Side-chain replacements in a nanobody directed at a DUF434 domain-containing protein

The site on this DUF434 domain-containing protein from Eubacteriales poses a problem of mixed chemistry. Aromatic and aliphatic side chains lie among acidic and basic ones, across strands, helices and loops, so a binder must cover nonpolar surface without leaving polar groups buried and unpaired. All structures and outcomes here come from computation, and none reflects a measured affinity.

Target sequence: MAKISRRGFDENDKRWFSDKELMKLKKAKEEVEWLINRDYKIEPVVNFVSNKYQFSIRQRDAIKRSVCSYKKKMIRESKKLPIDKVSEGTIYIDGFNLIITLEVALSKGTLIIGTDENIRDLAGLRGTYKIIDKTEEALNLIGMFFNEYDPSEVIFYLDSPVSNSGNLKYKILDHTKNWKFNTDVVLVNNADIILDKLDRVVSSDAAIIDKCISYFNIAKEIIDKYIQEANIIDLNT

Starting nanobody: EVQLVESGGGLVQAGGSLRLSCVASGITLGDSSLAWYRQPPGNERDWVATIGKGGTNYADSVKGRFTVSRDNAKNTLYLQMNSLEPEDTATYYCWDPRRVIWGQGTLVTVSS

Predicted starting complex, target first:
Amino acid sequence: MAKISRRGFDENDKRWFSDKELMKLKKAKEEVEWLINRDYKIEPVVNFVSNKYQFSIRQRDAIKRSVCSYKKKMIRESKKLPIDKVSEGTIYIDGFNLIITLEVALSKGTLIIGTDENIRDLAGLRGTYKIIDKTEEALNLIGMFFNEYDPSEVIFYLDSPVSNSGNLKYKILDHTKNWKFNTDVVLVNNADIILDKLDRVVSSDAAIIDKCISYFNIAKEIIDKYIQEANIIDLNT
Amino acid sequence: EVQLVESGGGLVQAGGSLRLSCVASGITLGDSSLAWYRQPPGNERDWVATIGKGGTNYADSVKGRFTVSRDNAKNTLYLQMNSLEPEDTATYYCWDPRRVIWGQGTLVTVSS
Repeated sequence: MAKISRRGFDENDKRWFSDKELMKLKKAKEEVEWLINRDYKIEPVVNFVSNKYQFSIRQRDAIKRSVCSYKKKMIRESKKLPIDKVSEGTIYIDGFNLIITLEVALSKGTLIIGTDENIRDLAGLRGTYKIIDKTEEALNLIGMFFNEYDPSEVIFYLDSPVSNSGNLKYKILDHTKNWKFNTDVVLVNNADIILDKLDRVVSSDAAIIDKCISYFNIAKEIIDKYIQEANIIDLNT
Repeated sequence: EVQLVESGGGLVQAGGSLRLSCVASGITLGDSSLAWYRQPPGNERDWVATIGKGGTNYADSVKGRFTVSRDNAKNTLYLQMNSLEPEDTATYYCWDPRRVIWGQGTLVTVSS
């Protein structure tokens, strides 16, 4: 049985994302986006601006997850499918991306909504994963969402090198065996290079959605509908 | 149960064209994504193209020269290859990402 835990929760986030710090982060975000819209590379720009404001690592990561160029925003928007299209075929899920984002939401960990409207966590997967009490709850919410929209099939892709990926596969298959639509879990060496070539992908990962044929913003839909208590930070105002 | 069978490979001169076919059985096209990969002699398999329900995607090296399409009535995936170059010499495979299965491959040799 999984241990009770709060994925992605950090007590210091109250400090890093206080009202005073949010004002600085919003100003910094504008400065970063002004530069990246002029074809400056994102990593040097984020580093330069974050050093000016003396941001913590968590604040710097939040900026990185929040920004995108206007060109990238328009490309991502052009690929985004309306949710009522979920019923039209197979859904290909970036498994760790979706599940971890929902676990963070359920844990009241910090989530960032980007300029591209995708929700991203600060937890980060670093080659290790542990099943927690929120894991089964996240899977239940995924099932509730898809039960309403009725896809023909849902395929989860998991990175096999991540520890516990096999245990998560088993957990998903056991949890989903009574779902009304076909579900499978595929372990692969690198899920990103498969998903970034497909259509009807579920992921908020910029590297995937910039290259894929089309995608759904399902994490945001699930959080908005079912996880009203999620800690979502919006730097776009 | 799912089988993918490629055909249409052969020897062609540079600048020429070939059309590859992949017949799927045990799966109905239209709701599934399928891809073409190729393996040049002595190298790893490289992605070439994907066709899904709502669109297509191509590797930069083949964009504008290759076209992927399907015929659902024949349950068949096609790869039209134009303006072939010697660097296109490879065994071409179709691939089903849902089951991670490959066809047996069809050899394309492009001579100068």

Residues are numbered sequentially along each chain, not by an antibody convention. Each candidate is made from and compared with the reference, the best design so far, which is initially the starting nanobody.

The first candidate carries tryptophan in place of Ser33 in CDR1 and tyrosine in place of Lys53 in CDR2. The modelled interface deteriorates sharply. In the reference, Ser33 packs against target Tyr92, bonds to it through the backbone and also hydrogen-bonds to target Asp199. Lys53 lies against target Glu88 and makes a backbone hydrogen bond to Asp199. The candidate cannot be placed reliably; crowding at 33 or loss of positive charge near Glu88 could be responsible.

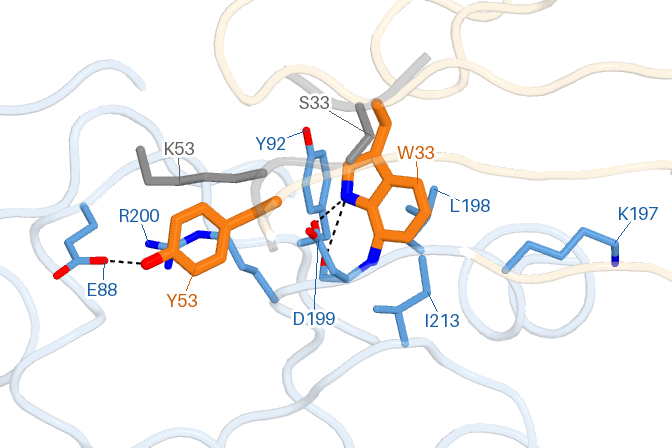
Tryptophan for Ser33 and tyrosine for Lys53 near target Glu88, Tyr92 and Asp199, with old side chains gray, new ones orange and target residues blue. These views use one predicted model apiece and draw its polar contacts as dashes; the discussion ignores those that don't recur across predictions.

With histidine in place of Asn57 in CDR2, the modelled interface deteriorates greatly. Asn57 hydrogen-bonds to the backbone of target Lys211 and rests on target Ile213. No dependable binding arrangement emerges with histidine, whose rigid ring may be unable to reproduce the geometry of the amide.

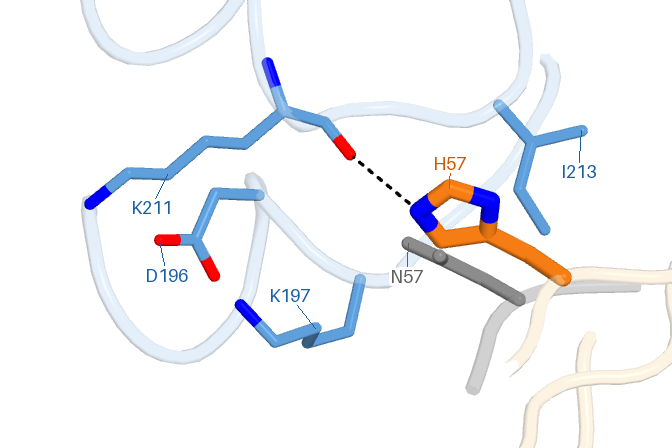
Histidine for Asn57 near target Lys211 and Ile213.

Arginine in place of Asn57 also brings a large deterioration, and the position of the nanobody becomes uncertain. Arginine can donate hydrogen bonds, but it is much longer and would bring positive charge toward target Lys197 and Lys211, which may be unfavorable.

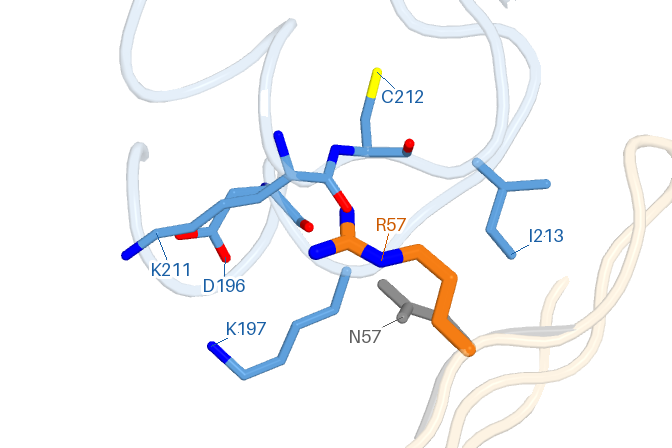
Arginine for Asn57, superposed on the reference pose, near target Lys197, Lys211 and Ile213.

The next candidate has proline in place of Ser33, and the modelled interface deteriorates severely. No credible complex is predicted. Proline lacks a backbone NH and restricts the main chain, so it plausibly disrupts the backbone hydrogen bond to target Tyr92.

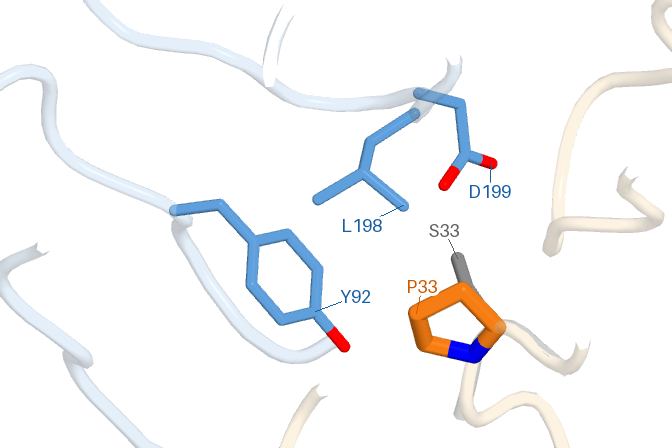
Proline for Ser33 beside target Tyr92, Leu198 and Asp199.

Threonine in place of Gly54 in CDR2 improves the modelled interface greatly. Glycine offers only a backbone hydrogen bond to target Asp199. Threonine keeps it, adds hydrogen bonds to target Asp199 and Ser214, and packs against target Leu81 and Arg200; binder Ser33 also gains contact with target Leu198. A compact side chain bearing both a hydroxyl and a methyl group appears well matched to this partly polar patch. This candidate becomes the reference.

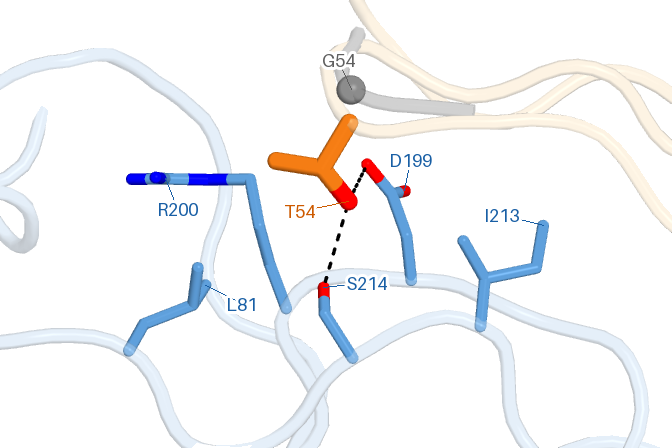
Threonine for Gly54 among target Leu81, Asp199, Arg200 and Ser214.

When isoleucine in place of Ser33 is combined with tyrosine in place of Gly55, the modelled interface deteriorates markedly. Ser33 sits against target Tyr92, Leu198 and Asp199, while Gly55 only grazes target Ile213. The model finds no convincing placement for the candidate, and either added bulk could be the cause.

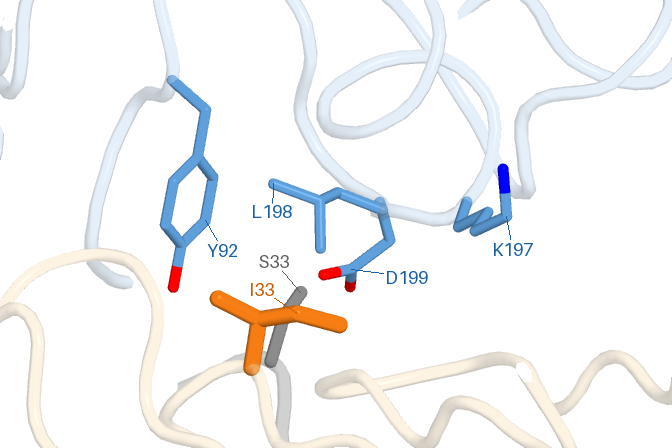
Isoleucine for Ser33, superposed on the reference pose, beside target Tyr92, Leu198 and Asp199.

Tyrosine in place of Gly55, now with leucine in place of Asn57, produces a large deterioration. The nanobody shifts on the target. Tyr55 hydrogen-bonds to target Asp199 and packs against it and Arg200, while Leu57 meets Asp199 and no longer holds Lys211 or Ile213. Framework Tyr37 and Trp47 gain contacts with target Lys197 and Ile213, respectively, but Ser33 loses its backbone bond to Tyr92, its bond to Asp199 and its packing on Leu198. The new contacts apparently do not compensate for those surrendered.

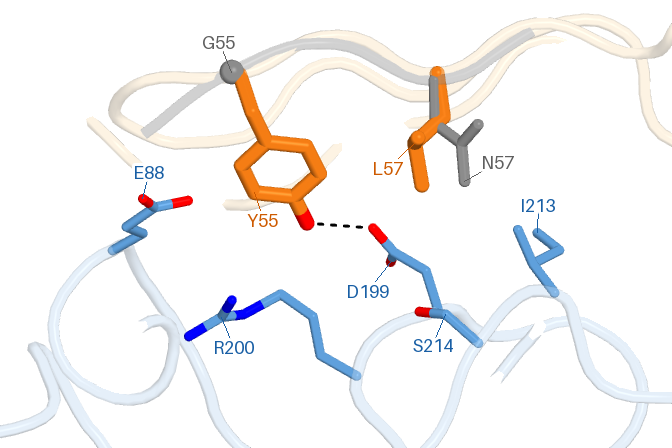
Tyrosine for Gly55 and leucine for Asn57, with the reference superposed on the new pose, near target Asp199, Arg200 and Ile213.

Glutamine in place of Asn57 leaves the modelled interface essentially unchanged. It preserves both the hydrogen bond to the backbone of target Lys211 and the packing on Ile213. Together with the histidine and arginine results, this suggests that a neutral amide matters more than its exact reach. The reference retains asparagine.

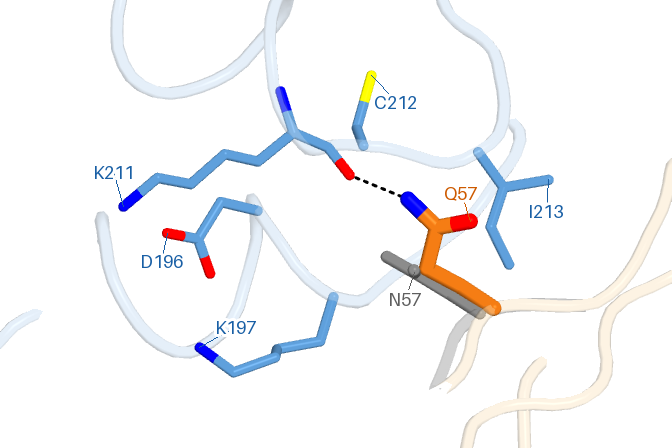
Glutamine for Asn57 near target Lys211 and Ile213.

With alanine in place of both Ser32 and Ser33, the modelled interface improves. Position 32 only brushes target Thr90 and Tyr92, before and after. Ala33 keeps the backbone bond and packing with Tyr92 but gives up serine's hydrogen bonds to Asp199 and its contact with Leu198. The contacts do not explain the gain, and neither replacement can be credited alone, although the hydroxyl at 33 is evidently dispensable. Both alanines are carried forward.

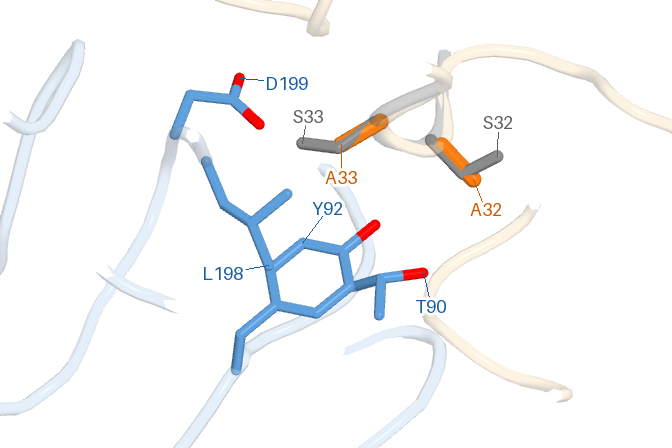
Alanine for Ser32 and Ser33 beside target Thr90, Tyr92, Leu198 and Asp199.

Glycine in place of Thr54 restores the starting residue, and the modelled interface deteriorates. The packing on target Leu81 and Arg200 and the hydrogen bonds to Asp199 and Ser214 disappear, leaving a marginal contact with Asp199. Threonine thus contributes in the alanine background too, and it stays.

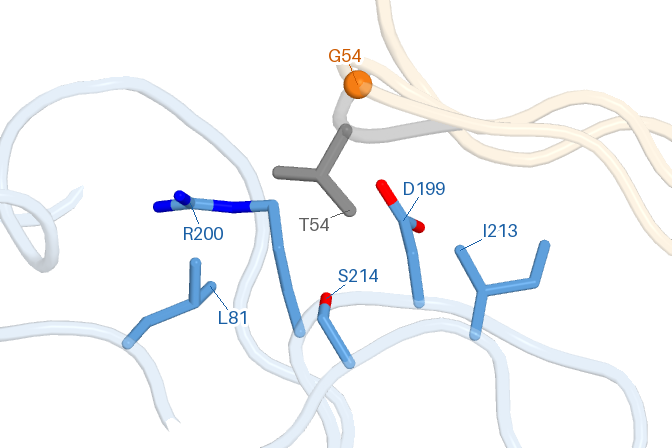
Glycine for Thr54 among target Leu81, Asp199, Arg200 and Ser214.

A candidate with arginine in place of Thr50 and alanine in place of Gly55, both in CDR2, shows a steep deterioration. Thr50 hydrogen-bonds to the backbone of target Lys197 and nestles against Lys197, Leu198 and Ile213. The candidate has no well-defined binding mode. A long, charged side chain probably fits this enclosed spot poorly, but the loss of glycine at 55 may also count.

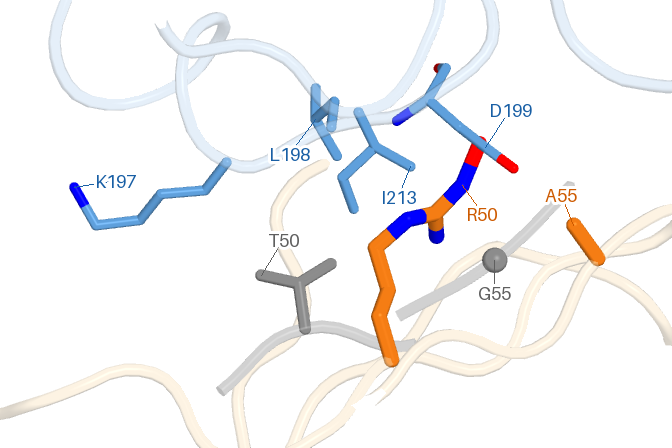
Arginine for Thr50 and alanine for Gly55 near target Lys197, Leu198 and Ile213.

Isoleucine in place of Ala33, together with leucine in place of Gly52, causes the modelled interface to deteriorate heavily. Ala33 lies against target Tyr92, and Gly52 lightly touches target Asp199 and Ile213. With both enlarged, no trustworthy arrangement is found, perhaps because the loops can no longer approach the target closely.

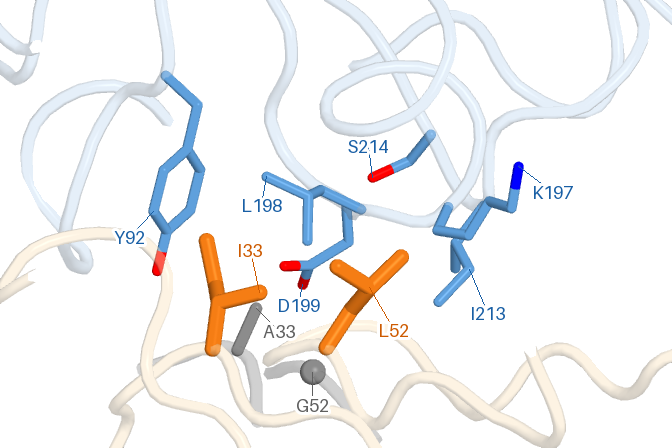
Isoleucine for Ala33 and leucine for Gly52, superposed on the reference pose, near target Tyr92, Asp199 and Ile213.

Methionine in place of Leu34 in CDR1 and leucine in place of Val100 in CDR3 together improve the modelled interface. Neither residue at 34 makes a persistent target contact. Val100 touches target Val186, whereas the longer leucine reaches Val188 as well, and binder Arg98 gains packing on target Tyr92. Wider coverage of a nonpolar strand is the likelier explanation, although an indirect effect of methionine is not excluded. Both replacements enter the reference.

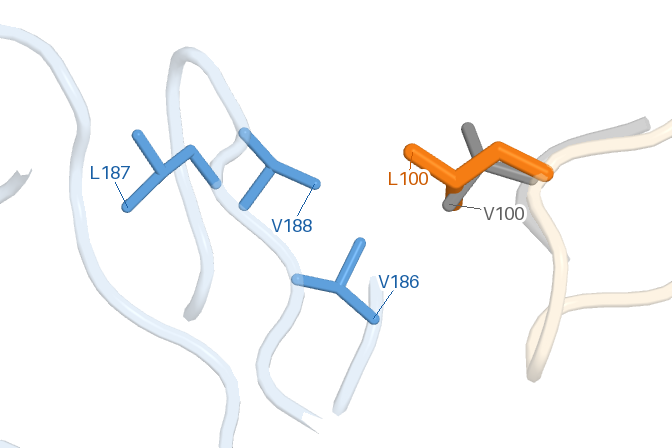
Leucine for Val100 beside target Val186, Leu187 and Val188.

With glutamate in place of Thr50 and valine in place of Thr56, the modelled interface deteriorates drastically. Thr56 has only glancing contact with target Ile213, whereas Thr50 is closely engaged with Lys197, Leu198 and Ile213. The predicted placement is unreliable. As with arginine, a longer, charged residue at 50 is the likelier cause, though it is not tested alone.

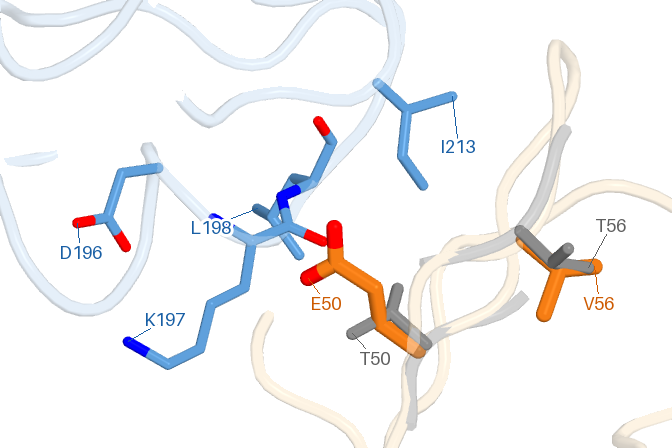
Glutamate for Thr50 and valine for Thr56, superposed on the reference pose, near target Lys197, Leu198 and Ile213.

The best design overall carries Ala32, Ala33, Met34, Thr54 and Leu100. Its modelled interface is confidently placed and greatly improved over the start.

Final nanobody: EVQLVESGGGLVQAGGSLRLSCVASGITLGDAAMAWYRQPPGNERDWVATIGKTGTNYADSVKGRFTVSRDNAKNTLYLQMNSLEPEDTATYYCWDPRRLIWGQGTLVTVSS

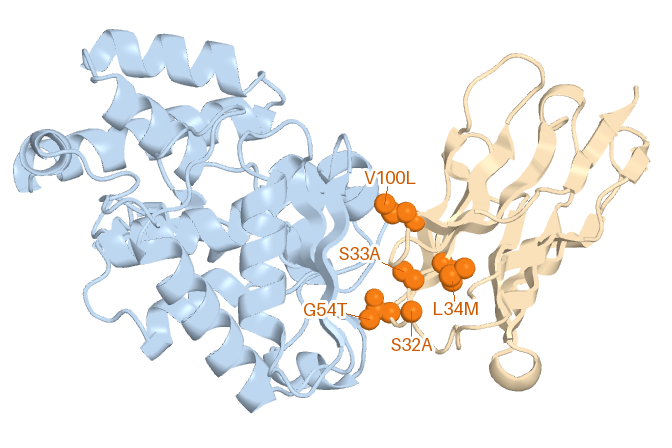
The final complex, with the target pale blue, the binder pale orange and side chains that differ from the start as orange spheres.

The predictions favor a binder that meets the target's Lys197 to Arg200 segment and neighboring Ile213 with compact, hydrogen-bonding side chains: threonine at 54, which gives the clearest gain, threonine at 50 and an amide at 57. Position 33 is best kept small, with its backbone free to bond to target Tyr92, and leucine at 100 suits target Val186 and Val188. Other binder contacts persist without being tested singly: Trp47 on Lys197, Lys53 on Glu88 and Asp199, Trp95 on Ile194, Pro97 on Tyr157 and Leu198, and the salt bridge from Arg98 to Glu153. The predictions disfavor proline at 33, glycine at 54, and histidine or arginine at 57. On the weaker evidence of paired replacements, they also argue against bulk at 33, charge at 50 and enlargement of the glycines at 52 and 55.